The starting design was an 89-residue minibinder that lay across strands and neighbouring loops of nucleotide reductase subunit C from Chatterjeevirus. All structures were computed, and effects on binding were estimated from them rather than measured.

Target sequence, possibly a single domain: MGHYDCKHCGEYGWFGACPEGQAKEARLLKKRKEEDKINAKIALDALKEQQDANGDICVEDLSDDFELIEEGKWKQVGKYQFSESIVKHKKTGTFWSIERERSGDWYSDWYYGEATVTRVTPVVRTVQVTTWEALNE

Starting binder: GLEVEFPVLDEPQPPQKQLMMILRAGVQLKEALEEAGRGADVSQTIELPSSITPAQKRELRDALDRAMSDEGKKQELIDVLERLVRAVQ

The two are predicted to dock like this:
Amino acid sequence: MGHYDCKHCGEYGWFGACPEGQAKEARLLKKRKEEDKINAKIALDALKEQQDANGDICVEDLSDDFELIEEGKWKQVGKYQFSESIVKHKKTGTFWSIERERSGDWYSDWYYGEATVTRVTPVVRTVQVTTWEALNE
Amino acid sequence: GLEVEFPVLDEPQPPQKQLMMILRAGVQLKEALEEAGRGADVSQTIELPSSITPAQKRELRDALDRAMSDEGKKQELIDVLERLVRAVQ
């Protein structure tokens, strides 16, 4: 008989929780998901307040409510440049990708378009990378 | 080698998001080609906005395949990407 003691009633069970304990865990999960949605909306509204008249978000000049986690470099794609930066909204602990684009000609300053903001989460991954180094001797 | 899949999303996106997706795809493709050119094995999935037609997807695939076999063909890939940008604006 495979089993774990139930954390709520102490009875033996196959999966550790009785029906009443499972219902309590389900209610707590639902409450946590609702709180996360509220936090995400708070953070998104704060990010929209950071937008300029064109809808861009200057990640180099964010309010103290945000932490710049990763500043993306500008990369060329045809006549456009693209970057993606990662920021954290401190009060809610939520993370956001800010995608920016700009274009310009050789005579003028950059023209920035509307930034695209996407909720993100850190994911730790292990990757193998082959590099080439000089052979000693 | 380089293997790239181009799934086209089912949900429609706002025009600015479609633009960003194409620019991101361009960056990812350029970096993948550079890594593959250094002998790395690269496998990527690059999502395309829902407005991309099967013909446009084939054109992008063909341009990528040519750029993989001939470095002088990278400009053709950029030209395709720019046409996709214009199509979603």

Binder helix 1 supplied most of the interface. Its Met20, Leu23 and Val27 gathered around target Phe82, flanked by polar contacts: Gln16 with target Glu101 and Glu114, Arg24 with Glu84 and Glu99, and Glu31 with Lys75. Helix 3 rested against target Gly78, Lys79 and Tyr80. Each variant was made by editing the parent sequence, meaning the best binder up to that point, and was compared with it.

## Variant 1: Arg24Asn

Binder Arg24 lay against target Phe82 and formed salt bridges with Glu84 and Glu99. Arg24Asn was predicted to diminish binding greatly, and no reliable binding mode emerged. A short, neutral asparagine probably could not replace arginine's reach and charge beside these glutamates.

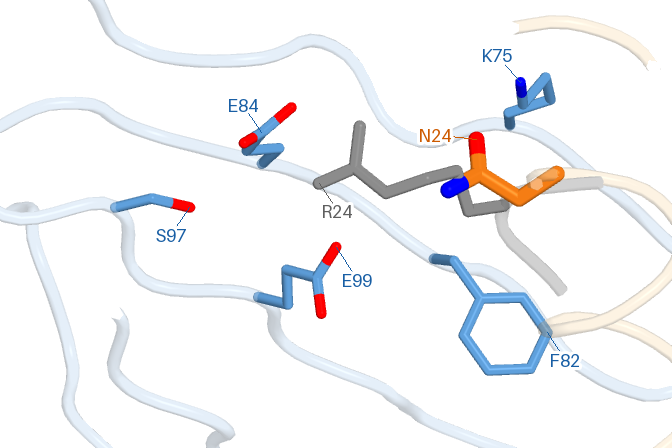
Arg24Asn near target Phe82, Glu84 and Glu99, with the old side chain gray, the new one orange and target residues blue. In every panel, a dashed line is a polar contact in that particular model; the text goes by what most predictions agree on, which may be fewer bonds.

## Variant 2: Gln16Arg

Binder Gln16 hydrogen-bonded to target Glu101 and the Glu114 backbone. Gln16Arg was predicted to boost binding and entered the parent sequence. Arginine kept the backbone bond, touched target Gly113 and formed a salt bridge with Glu101, although binder Gln89 lost its hydrogen bond to target Tyr80. Giving Glu101 a positive partner, which it had lacked, likely helped.

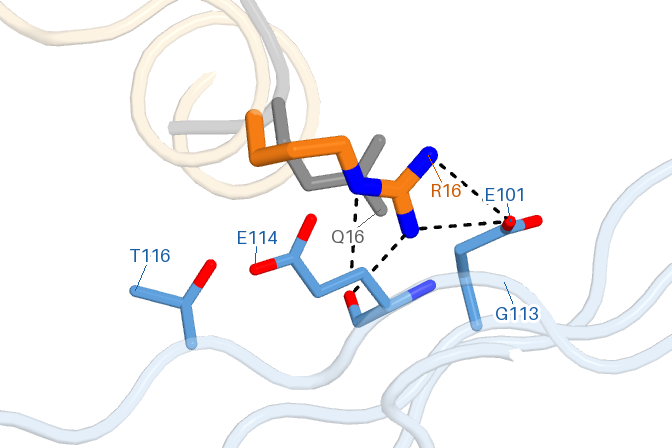
Gln16Arg beside target Glu101, Gly113 and Glu114.

## Variant 3: Arg16Ser and Met20Gln

Binder Arg16 paired with target Glu101, while Met20 nestled against target Phe82, Glu99, Arg100 and Glu101. Together, the edits were predicted to destabilize the complex severely, leaving its geometry uncertain. Losing the charge pair, making the central packing more polar, or both could have been responsible.

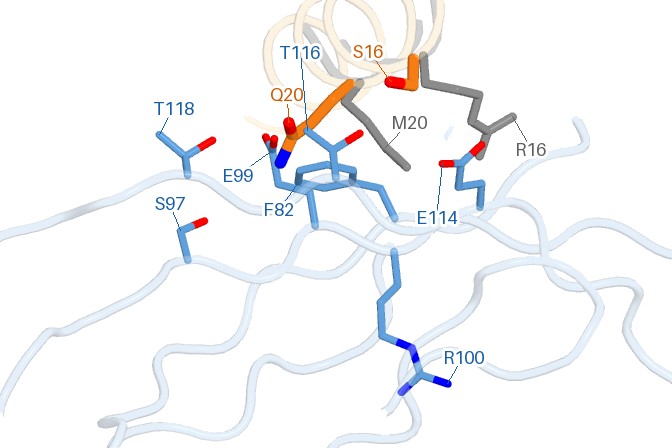
Arg16Ser and Met20Gln, overlaid on the parent's pose, near target Phe82, Glu99 and Glu114.

## Variant 4: Arg24Asn and Glu82Gln

Binder Arg24 bridged target Glu84 and Glu99, and Glu82 on helix 3 touched target Gly78 and hydrogen-bonded to the Lys79 backbone. Neutralizing both was predicted to diminish binding sharply. The binder could not be placed reliably. Arg24Asn had done similar damage alone, so this said little about Glu82Gln.

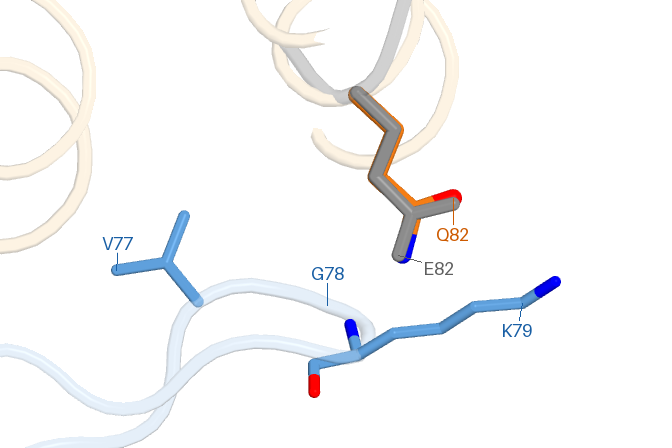
Glu82Gln, overlaid on the parent's pose, near target Val77, Gly78 and Lys79.

## Variant 5: Met20Leu and Ser69Thr

Binder Met20 sat against target Phe82 and the Glu99 to Glu101 stretch, whereas Ser69 on helix 2 had no lasting target contact. This variant was predicted to destabilize the complex. Leu20 lost target Arg100 and gained Thr116, and Thr69 found no steady partner. Branched leucine may have fitted less well than flexible methionine, though the edits were not separated.

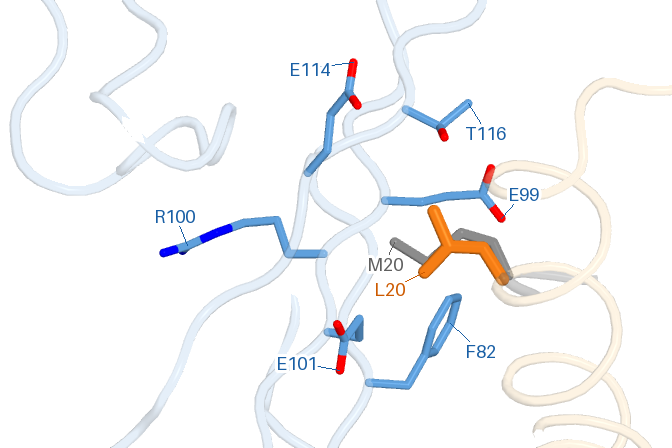
Met20Leu among target Phe82, Glu99, Arg100, Glu101 and Thr116.

## Variant 6: Val85Ile and Gln89Phe

Val85 on binder helix 3 leaned on target Tyr80, which the terminal Gln89 only grazed. The pair of edits was predicted to diminish binding greatly. Ile85 still met Tyr80, and Phe89 made no consistent target contact. These small differences did not explain so large a loss.

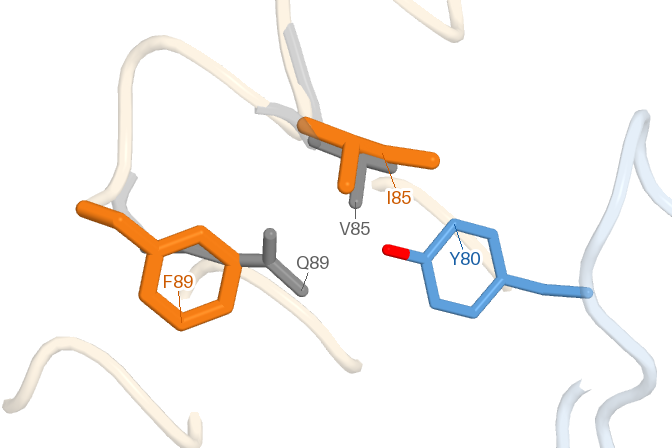
Val85Ile and Gln89Phe with target Tyr80.

## Variant 7: Leu19Lys and Lys30Leu

On binder helix 1, Leu19 made only glancing contact with target Glu101, as did Lys30 with target Gln76. The edits were predicted to stabilize the complex, and both were carried forward.

Lys19 lay along target Tyr80 and formed a salt bridge with Glu101, while Leu30 brushed target Gln76 and Val77. Binder Arg16 switched its salt bridge from Glu101 to Glu114 and lost its backbone hydrogen bond, and binder Leu81 settled against Val77. Lysine plausibly suited its site by offering carbons to the ring and charge to the acid, but either edit could have contributed.

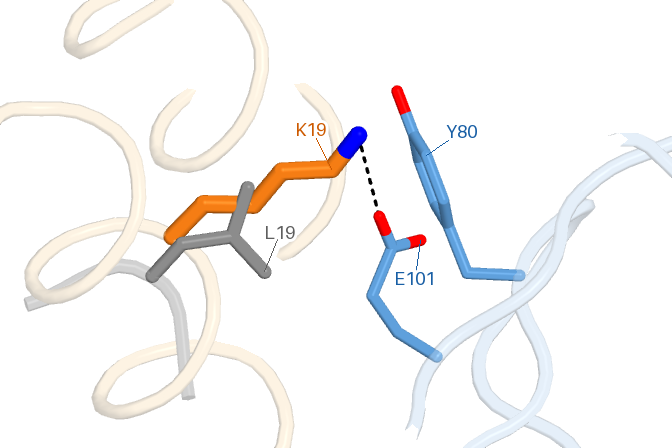
Leu19Lys beside target Tyr80 and Glu101.

## Variant 8: Met20Arg and Ile78Gln

Binder Met20 filled the site beside target Phe82, and Ile78 on helix 3 skimmed target Val77 and Gly78. Replacing them was predicted to destabilize the complex severely. Yet Arg20 formed a salt bridge with target Glu101 and hydrogen bonds to Thr116 and the Glu99 and Glu114 backbones, and Gln78 bonded to the Gly78 backbone. The cost of burying polar groups may have outweighed these bonds. Binder Arg86 also came close to the similarly charged target Lys79.

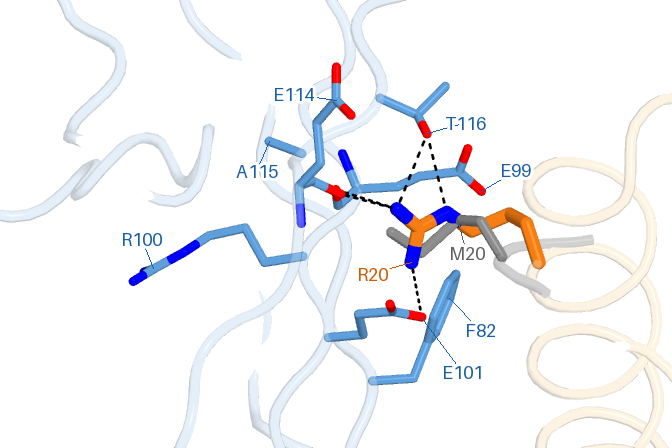
Met20Arg among target Phe82, Glu99, Glu101, Glu114 and Thr116.

## Variant 9: Met20Arg and Leu23Phe

Binder Met20 and Leu23 both touched target Phe82 and Glu101, with Leu23 also reaching Val77 and Tyr80. This combination was predicted to diminish binding greatly and gave no dependable structure. The larger side chains may have crowded the centre of the interface, besides introducing a charge there.

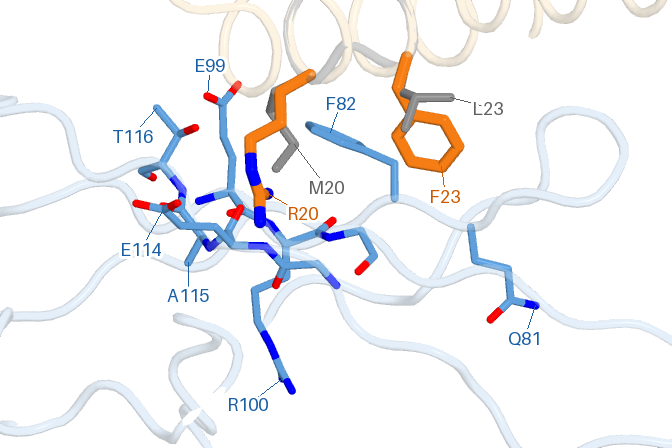
Met20Arg and Leu23Phe, overlaid on the parent's pose, near target Phe82, Glu99 and Glu101.

## Variant 10: Asp10Ser and Arg16Gln

Asp10, in a binder loop, had no regular target partner, while Arg16 now paired with target Glu114. The edits were predicted to boost binding, and both joined the parent sequence. Ser10 remained unengaged, but Gln16 recovered its hydrogen bonds to target Glu101 and the Glu114 backbone. With binder Lys19 supplying the charge for Glu101, a neutral hydrogen-bonding residue may have become the better neighbour. An effect of Asp10Ser could not be excluded.

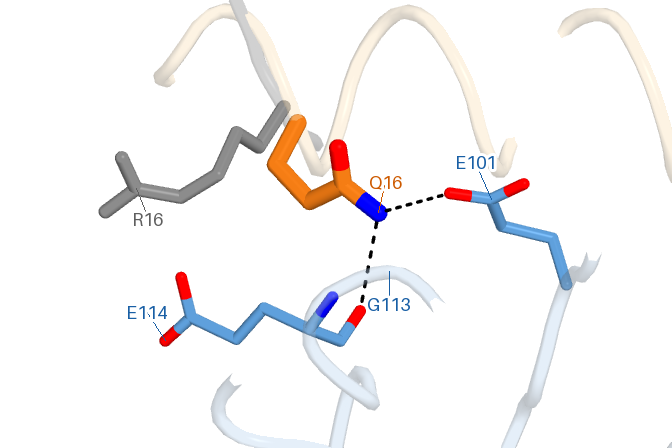
Arg16Gln beside target Glu101, Gly113 and Glu114.

## Variant 11: Met20Asn and Leu81Trp

Binder Met20 by now touched target Thr116 as well as its earlier partners, and Leu81 on helix 3 rested on target Val77. These edits were predicted to destabilize the complex greatly. Asn20 hydrogen-bonded to Thr116 but lost target Arg100 and Glu101. Trp81 stayed on Val77, while binder Leu23 lost that contact. Thinner packing at position 20 or displacement by the bulky tryptophan could have been the cause.

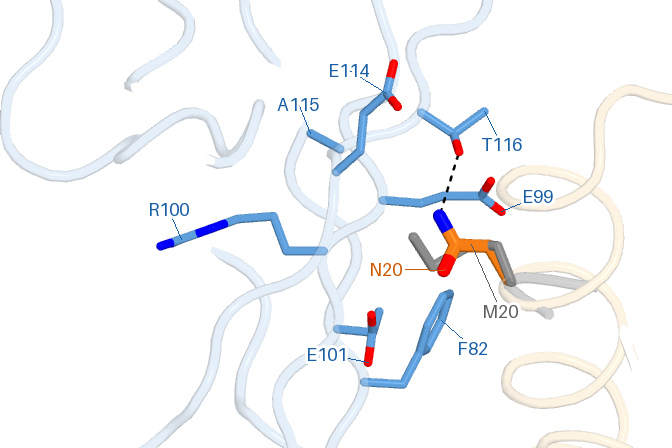
Met20Asn near target Phe82, Glu99 and Thr116.

## Variant 12: Met20Gly and Val27Leu

Binder Met20 and Val27 flanked target Phe82, and Val27 also met target Lys75. The variant was predicted to diminish binding sharply, with no clear bound arrangement. Glycine probably left a gap and loosened helix 1, although the share due to Val27Leu was unknown.

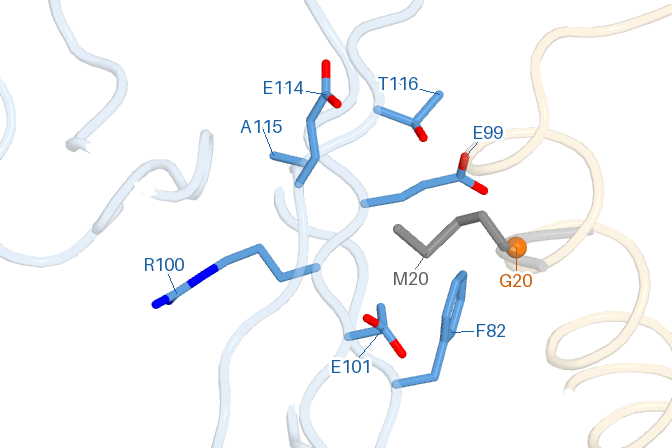
Met20Gly near target Phe82, Glu99, Arg100 and Glu101.

## Variant 13: Arg86Tyr

Arg86 on binder helix 3 lightly touched target Tyr80. Arg86Tyr was predicted to leave binding about the same and was not kept. The tyrosine made no persistent target contact, suggesting that this peripheral position contributed little.

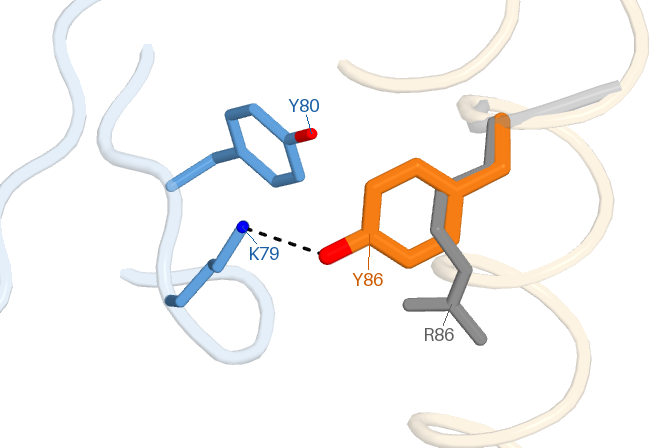
Arg86Tyr with target Lys79 and Tyr80.

## Variant 14: Met20Tyr and Glu82Tyr

Binder Met20 occupied its central site, while Glu82 lay against target Gly78 and Tyr80 and bonded to the Lys79 backbone. Tyrosines at both positions were predicted to destabilize the complex severely. No trustworthy placement was found. A rigid ring may not have fitted at position 20, and the backbone bond from position 82 may also have been lost.

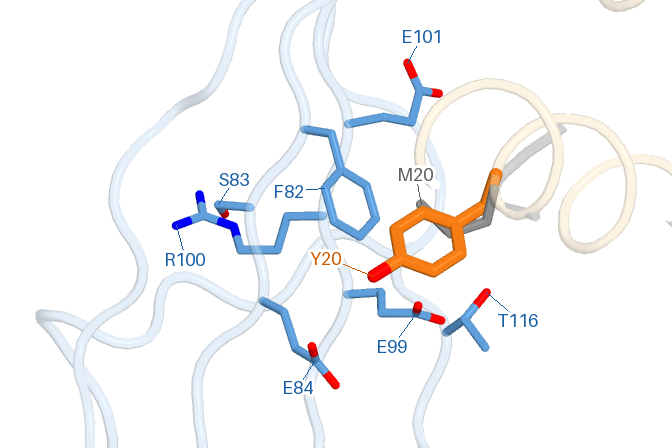
Met20Tyr, overlaid on the parent's pose, near target Phe82, Glu99 and Glu101.

## Variant 15: Val85Ile

Binder Val85 rested on target Tyr80. On its own, Val85Ile was predicted to leave the stability of the complex essentially unchanged, and the parent sequence kept valine. Isoleucine preserved the contact, so there seemed to be room for its extra carbon. This pointed toward Gln89Phe as the problem in variant 6, although the parent sequence had changed since then.

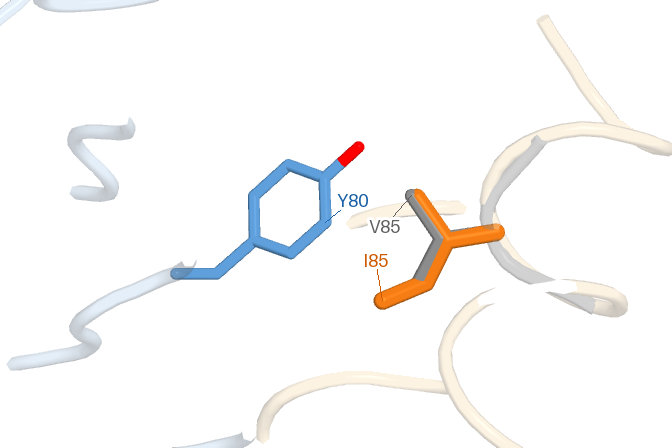
Val85Ile beside target Tyr80.

## Variant 16: Lys19Arg and Glu31Arg

Binder Lys19 touched target Tyr80 and paired with Glu101, and binder Glu31 formed a salt bridge with target Lys75. The arginines were predicted to diminish binding. Arg19 held the salt bridge but no longer packed against Tyr80 or Glu101, and Arg31 lost contact with the target. Both the reduced packing and the charge reversal near Lys75 were plausible causes.

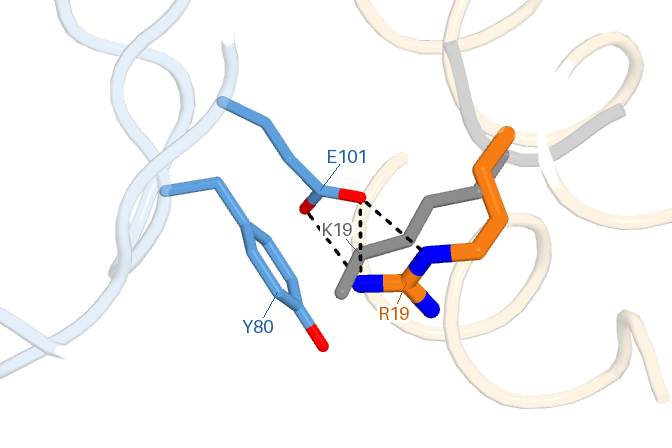
Lys19Arg with target Tyr80 and Glu101.

## Variant 17: Gln16Arg and Gly26Ala

Binder Gln16 hydrogen-bonded to target Glu101 and the Glu114 backbone, while Gly26 on the same helix scarcely reached target Val77. Together, the edits were predicted to destabilize the complex.

Arg16 traded those hydrogen bonds for a salt bridge to Glu114. Ala26 met Val77, but binder Leu23 and Leu81 lost it. Binder Arg24 also lost its bridge to target Glu84, though Gln89 regained its bond to target Tyr80. Arginine may have been redundant beside Lys19, and the added methyl group may have nudged its neighbours away.

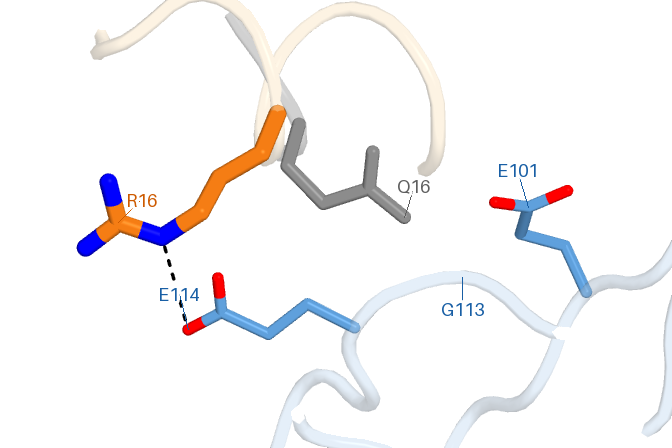
Gln16Arg near target Glu101, Gly113 and Glu114.

## Variant 18: Leu23Arg and Arg24Tyr

Binder Leu23 covered target Val77, Tyr80, Phe82 and Glu101, and Arg24 paired with target Glu84 and Glu99. These edits were predicted to diminish binding greatly, and the binder's position was left unresolved. Together they probably put a charge on a largely hydrophobic patch while removing one from an acidic patch.

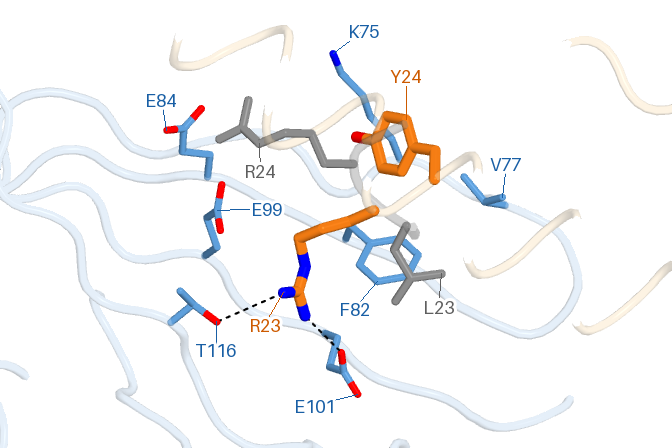
Leu23Arg and Arg24Tyr, overlaid on the parent's pose, near target Val77, Phe82, Glu84 and Glu99.

## What this target wants from a binder

Variant 10 was the best design overall, differing from the start by Asp10Ser, Leu19Lys and Lys30Leu. Together these were predicted to boost binding greatly, and the interface was modelled with confidence.

Final binder: GLEVEFPVLSEPQPPQKQKMMILRAGVQLLEALEEAGRGADVSQTIELPSSITPAQKRELRDALDRAMSDEGKKQELIDVLERLVRAVQ

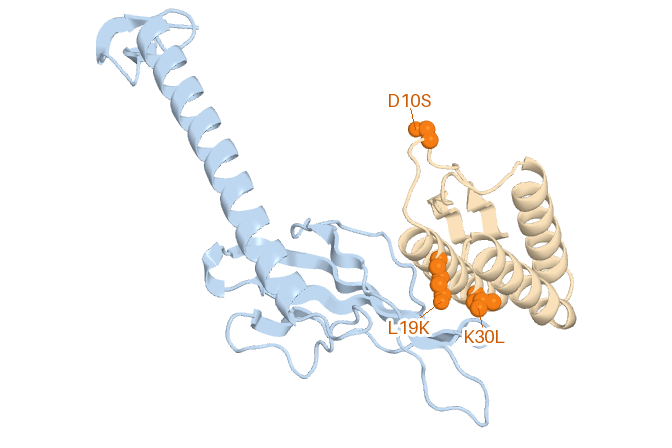
The final complex, with the target pale blue, the binder pale orange and side chains that differ from the start as orange spheres.

The predictions favored a hydrophobic centre on binder helix 1, with Met20, Leu23 and Val27 around target Phe82. Every variant that replaced Met20 fared worse, the leucine variant least so, although each carried another edit. Binder Leu30 and Leu81 extended this surface to target Val77, and either valine or isoleucine at position 85 suited target Tyr80.

Around that centre, the predictions favored complementary charges: binder Arg24 for target Glu84 and Glu99, Lys19 for Glu101, and Glu31 for Lys75. Arginine at position 16 helped before Lys19 arrived, but designs with glutamine ranked higher afterwards. Binder Glu82 held the target Lys79 backbone, though its importance was never tested alone.

The clearest thing to avoid was replacing Arg24 with a short, neutral residue. Paired edits also argued against polar, charged, aromatic or tiny residues at position 20, bulk or charge at 23, a positive charge at 31 and phenylalanine at 89. Extra polar bonds in the centre did not appear to make up for well-fitted hydrophobic packing.